Editing a nanobody against a DUF4116 protein

The target is a DUF4116 domain-containing protein from Acinetobacter kyonggiensis, possibly just one domain of it.

Target sequence: MALRKDGMAIRDILNPTSSMCLMAIENNPMSIQFIDNPSKDLCEYAVKLRPYAIQYIDVYYEDLWMKAVEQRAYVIQFLKEYSEKILKYALHCNPLSLKYIKKEFQSEVIINFALSKDATMKKYIR

Starting nanobody (numbered sequentially, not by an antibody scheme): DVQLVESGGGLVQPGGSLRLSCAASESIISSNNMAWYRQGPGEQRELVAVILVGGDTVYADSVKGRFTISRDNAKNMVYLLMSNLRPEDTAVYYCNRPNSDPWGQGTQVTVSS

Every structure and binding effect here is a computational prediction, with no experimental measurement behind it.

The first candidate changes the binder's Tyr59 to Ile, in CDR2. According to the prediction, it binds worse than the starting design, which remains the incumbent. Tyr59 only grazes the target's Leu22, yet with Ile the binder has no reliable placement. So faint a contact doesn't explain the loss; the ring may help support the nanobody itself.

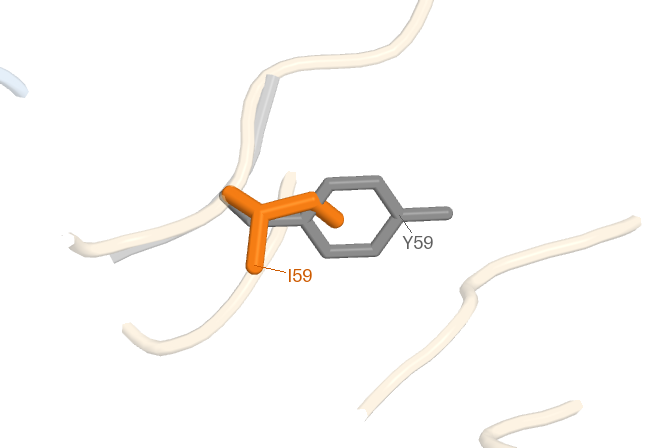
Tyr59 to Ile, with no target residue near enough to draw; close-ups show old side chains in gray, new ones in orange and target residues in blue. Only one of the repeated predictions is pictured each time, with dashes for its possible hydrogen bonds; the text goes by what most predictions agree on, which may be fewer bonds.

Next comes Asp56 to Leu, also in CDR2. The substitution is predicted to enhance affinity, and becomes the incumbent. Asp56 hardly reaches the target's Lys48, whereas Leu rests against its Glu44. Charged side chains have hydrocarbon stems that a leucine can lean on, and removing a negative charge near Glu44 may help too.

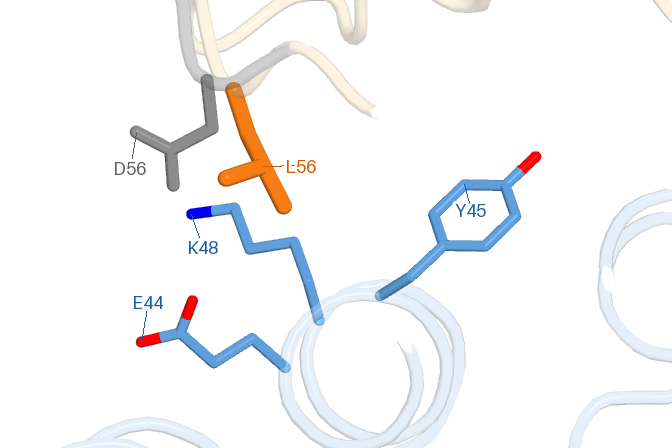
Asp56 to Leu, with the target's Glu44, Tyr45 and Lys48.

Leu56 to Asp is then combined with Asn99 to Ser in CDR3. For the modelled complex, this is an affinity-reducing change, so the incumbent stays. Asp56 now makes a salt bridge with the target's Lys48 but gives up the packing on Glu44. Ser99 loses the asparagine's hydrogen bond to the backbone of target Glu26 and only skims Arg4, Glu26 and Asn27. Either edit could contribute, and the salt bridge doesn't rescue the pair.

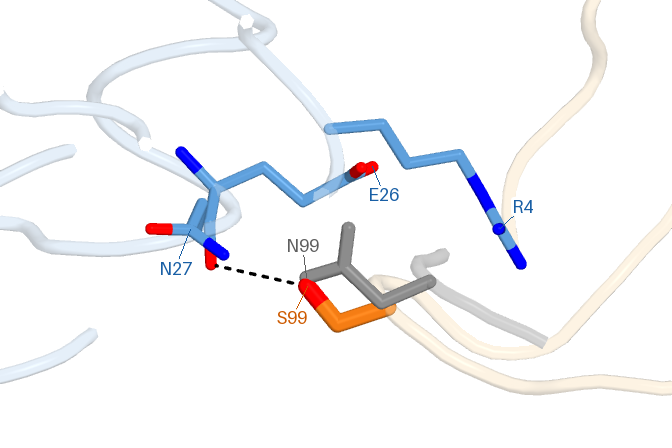
Asn99 to Ser, with the target's Arg4, Glu26 and Asn27.

Leu52 to His in CDR2, with Pro98 to Lys in CDR3, is one to drop: predicted binding is far worse. In the incumbent, Leu52 lies against the target's Tyr45 and Lys48, and Pro98 against its Glu26. The candidate has no dependable pose. More polar side chains may fit these spots poorly, but the two effects can't be separated.

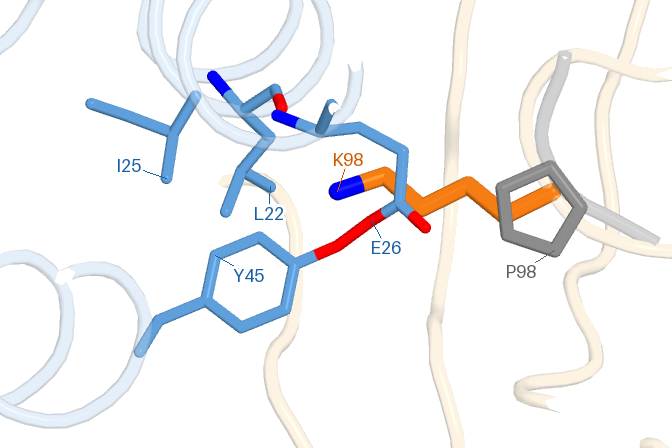
Pro98 to Lys, laid onto the earlier design's pose, with the target's Leu22, Ile25, Glu26 and Tyr45.

Another candidate pairs Val50 to Thr in CDR2 with Pro98 to His. The prediction has it binding better, and both edits carry forward. Thr50, similar in shape to valine, stays against the target's Tyr45. His98 keeps the proline's contact with Glu26 and extends to Tyr45 and Leu49. Elsewhere, binder Leu52 picks up Leu49 and Leu56 picks up Lys48, while Ser100 loses a backbone hydrogen bond to target Arg4. The histidine's reach is a plausible benefit, though neither edit is tested alone.

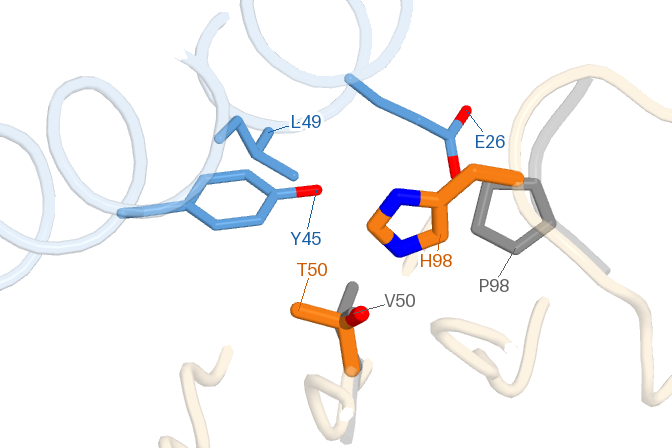
Pro98 to His and Val50 to Thr, with the target's Glu26, Tyr45 and Leu49.

The Asn99 to Gly substitution sharply reduces predicted affinity and is discarded. In this incumbent, Asn99 only brushes the target's Arg4 and Glu26, yet glycine leaves the complex without a convincing arrangement. Those contacts explain little, but glycine's flexibility might loosen CDR3.

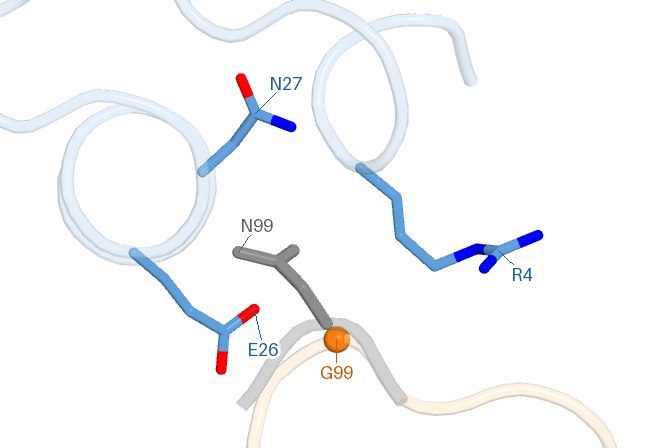
Asn99 to Gly, laid onto the earlier design's pose, with the target's Arg4, Glu26 and Asn27.

Val58 to Ile, in CDR2, is computed to be a strongly affinity-reducing change, and the valine stays. It nestles against the target's Leu22 and Tyr45, while the isoleucine version finds no trustworthy pose. The residues differ by a single carbon, which suggests there is little spare room here.

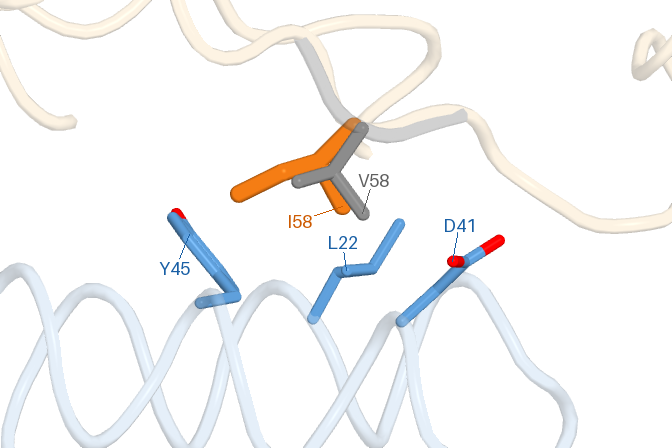
Val58 to Ile, laid onto the earlier design's pose, with the target's Leu22, Asp41 and Tyr45.

Asn33 to Phe in CDR1, together with Leu52 to Phe, is a drop, expected to bind far worse. Asn33 sits at the fringe of the target's Leu49, and Leu52 covers Tyr45, Lys48 and Leu49. With both rings added, the binder can't be placed with confidence. Crowding is a reasonable guess, from either ring or both.

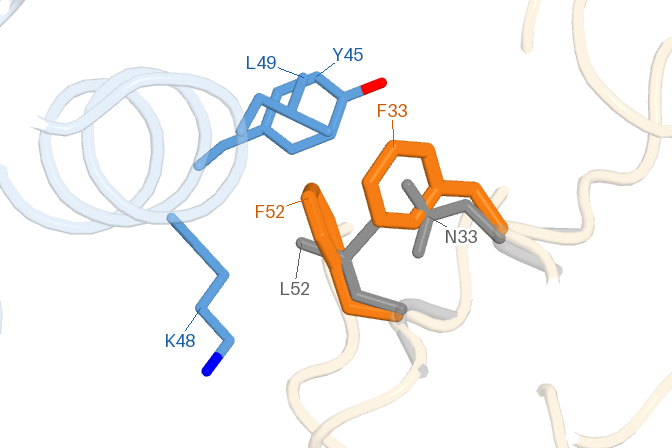
Leu52 to Phe and Asn33 to Phe, laid onto the earlier design's pose, with the target's Tyr45, Lys48 and Leu49.

The next candidate carries Leu56 to Gly and Asn99 to Asp. According to the prediction, it binds far worse, and the incumbent holds. No reliable pose emerges. Glycine removes the side chain that lay against the target's Glu44 and Lys48, while aspartate adds a negative charge near its Glu26 and Arg4. Lost packing or repulsion from Glu26 could each be responsible.

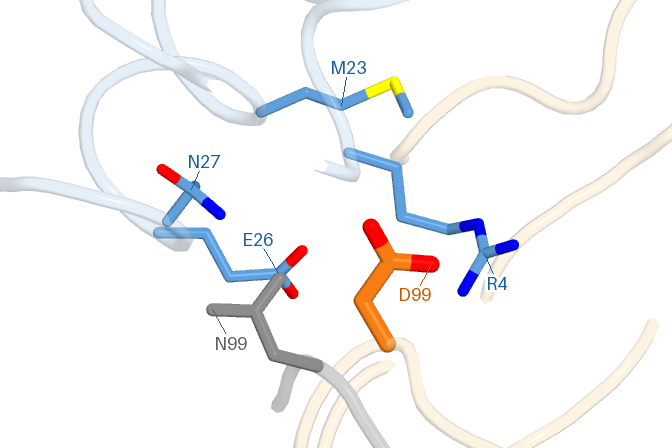
Asn99 to Asp, laid onto the earlier design's pose, with the target's Arg4, Met23, Glu26 and Asn27.

Substituting Leu52 to Asn and Val58 to Lys greatly reduces predicted affinity, so neither is kept. Both original residues press on the target's Tyr45, with Leu52 also meeting Lys48 and Leu49, and Val58 meeting Leu22. The candidate's placement is uncertain. Burying polar groups costs them their contact with water, a plausible penalty at either position.

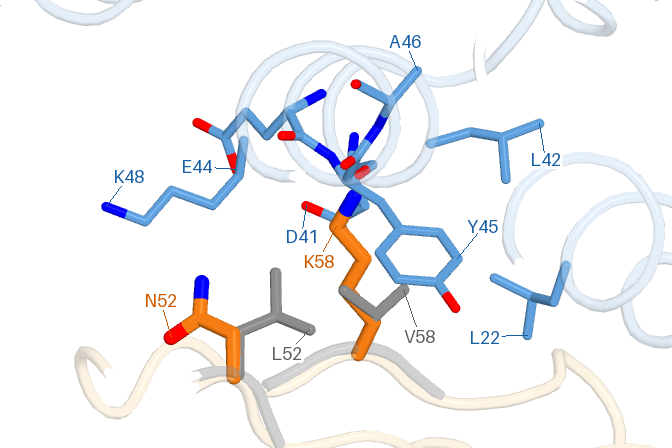
Val58 to Lys and Leu52 to Asn, laid onto the earlier design's pose, with target residues including Leu22, Tyr45 and Lys48.

For the modelled complex, His98 to Leu is a large affinity-reducing change and is set aside. Histidine spans the target's Glu26, Tyr45 and Leu49, whereas leucine yields no credible pose. A flat, partly polar ring may suit this mix of acidic and hydrophobic neighbors better than a purely greasy side chain.

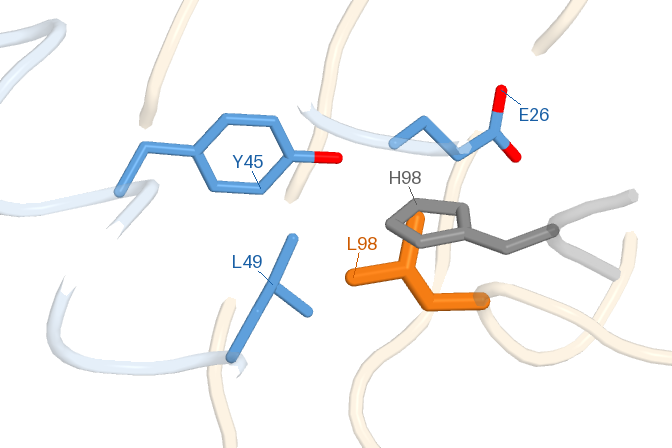
His98 to Leu, with the target's Glu26, Tyr45 and Leu49.

Asn99 to Arg is a drop, with far worse predicted binding. The asparagine's light contacts with target Arg4 and Glu26 give way to no clear pose. Since Gly and Arg each fare badly alone, and Ser and Asp appear in losing pairs, asparagine may be helping to shape the loop.

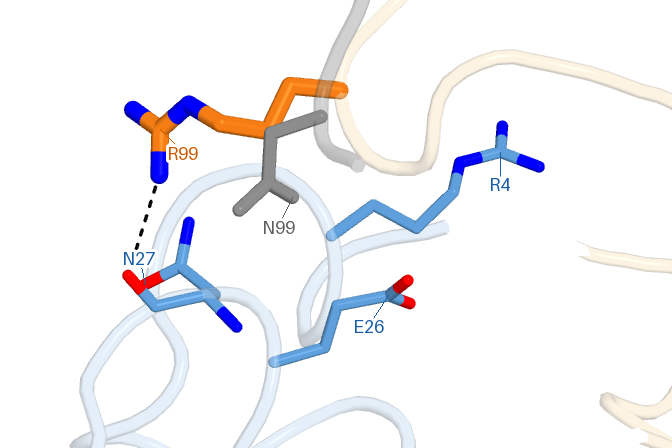
Asn99 to Arg, with the target's Arg4, Glu26 and Asn27.

Leu52 to Val is predicted to bind better, and becomes the incumbent. Valine keeps the packing against the target's Tyr45 and Lys48 but lets go of Leu49, and the binder's framework Tyr37 stops packing against target Glu26. Lost contacts don't account for a gain. Perhaps the shorter hydrophobic side chain simply fits with less strain.

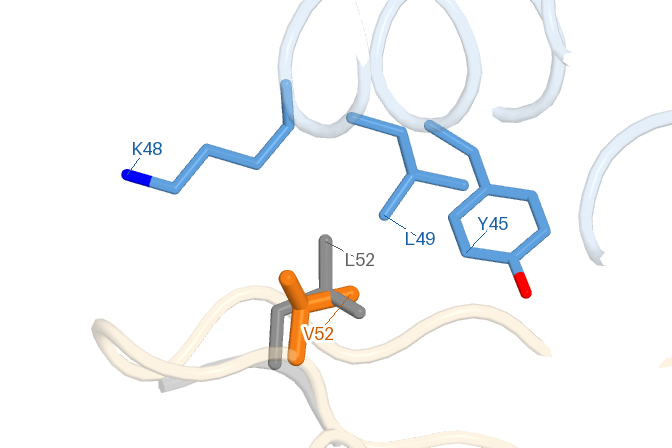
Leu52 to Val, with the target's Tyr45, Lys48 and Leu49.

The Thr50 to Ile substitution reduces predicted affinity, so threonine stays. Isoleucine keeps the contact with the target's Tyr45 and adds Leu22. Touching more is not necessarily fitting better: this position may favor the smaller bulk shared by threonine and the original valine.

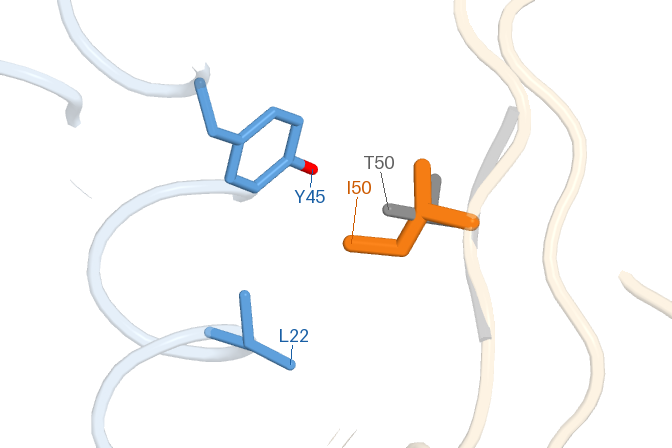
Thr50 to Ile, with the target's Leu22 and Tyr45.

Val52 to Ile, with Asp101 to Glu in CDR3, is computed to be an affinity-reducing change, leaving the incumbent in place. Ile52 meets the target's Tyr45 and Lys48 just as valine does. The longer Glu101 forms a salt bridge with target Arg4, which Asp101 scarcely reaches in the incumbent. The contacts don't explain the decline, though added bulk at 52 might.

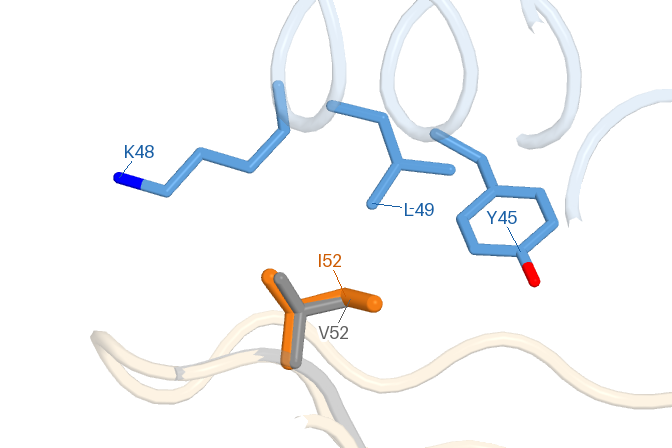
Val52 to Ile, with the target's Tyr45, Lys48 and Leu49.

Asn33 to Thr with Leu56 to Pro is a drop, predicted to bind far worse. Asn33 is marginally in touch with the target's Leu49, and Leu56 leans on its Lys48. The candidate has no settled pose. Proline could distort CDR2 as well as forfeit that packing, but the threonine may share the blame.

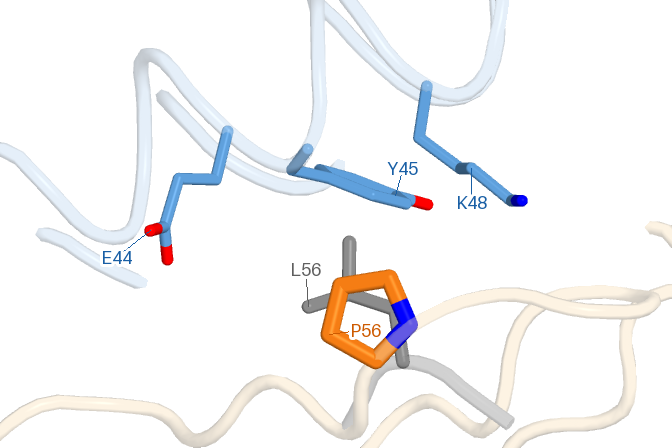
Leu56 to Pro, laid onto the earlier design's pose, with the target's Glu44, Tyr45 and Lys48.

According to the prediction, Val52 to Pro binds far worse, and valine is retained. Its contacts with the target's Tyr45 and Lys48 give way to an unresolved placement. Proline is compact too, but it restricts the backbone and lacks an amide hydrogen, so it may disrupt the strand leading into the loop.

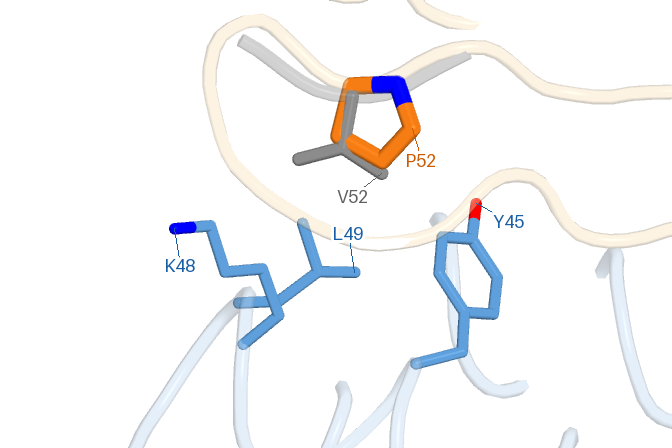
Val52 to Pro, laid onto the earlier design's pose, with the target's Tyr45, Lys48 and Leu49.

The best design overall carries Val50 to Thr, Leu52 to Val, Asp56 to Leu and Pro98 to His. It is predicted to bind far better than the start, with moderate confidence in the interface.

Final sequence: DVQLVESGGGLVQPGGSLRLSCAASESIISSNNMAWYRQGPGEQRELVATIVVGGLTVYADSVKGRFTISRDNAKNMVYLLMSNLRPEDTAVYYCNRHNSDPWGQGTQVTVSS

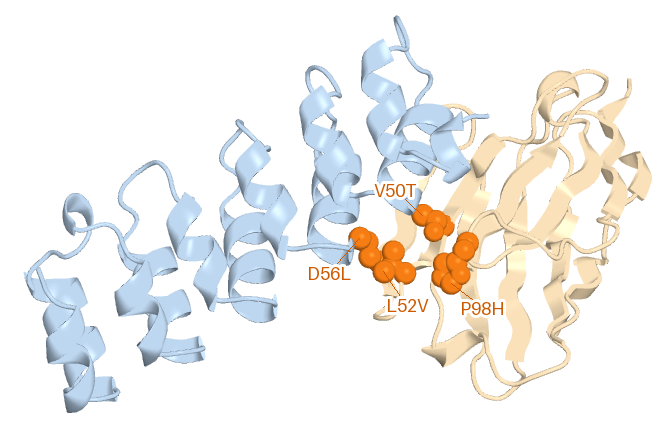
The final complex, with the target pale blue, the binder pale orange and side chains that differ from the start as orange spheres.

The predictions favor compact side chains against the target's helical patch of Leu22, Tyr45 and Lys48. On the binder, that means Thr50, Val52 and Val58 around Tyr45, with a hydrophobic Leu56 against Lys48. In CDR3, they favor His98 over leucine, although it is not among the final model's clear contacts, and Asn99, which in that model rests against target Arg4 and makes a backbone hydrogen bond with it.

The unedited framework supplies the rest. Binder Leu47 lies against target Leu22 and Met23, Tyr37 hydrogen-bonds to Glu26, and Lys64 forms a salt bridge with Asp41. Binder Gln44, Ala60 and Asp61 meet target Met1, Ser19 and Ser18, respectively.

The predictions disfavor extra bulk at binder positions 50 and 58 and probably 52, proline at 52, and replacing Tyr59 or Asn99 despite their sometimes faint contacts. Both candidates that add a salt bridge lose predicted affinity overall, so a close fit around the target's Tyr45 looks a better priority than extra charge pairs.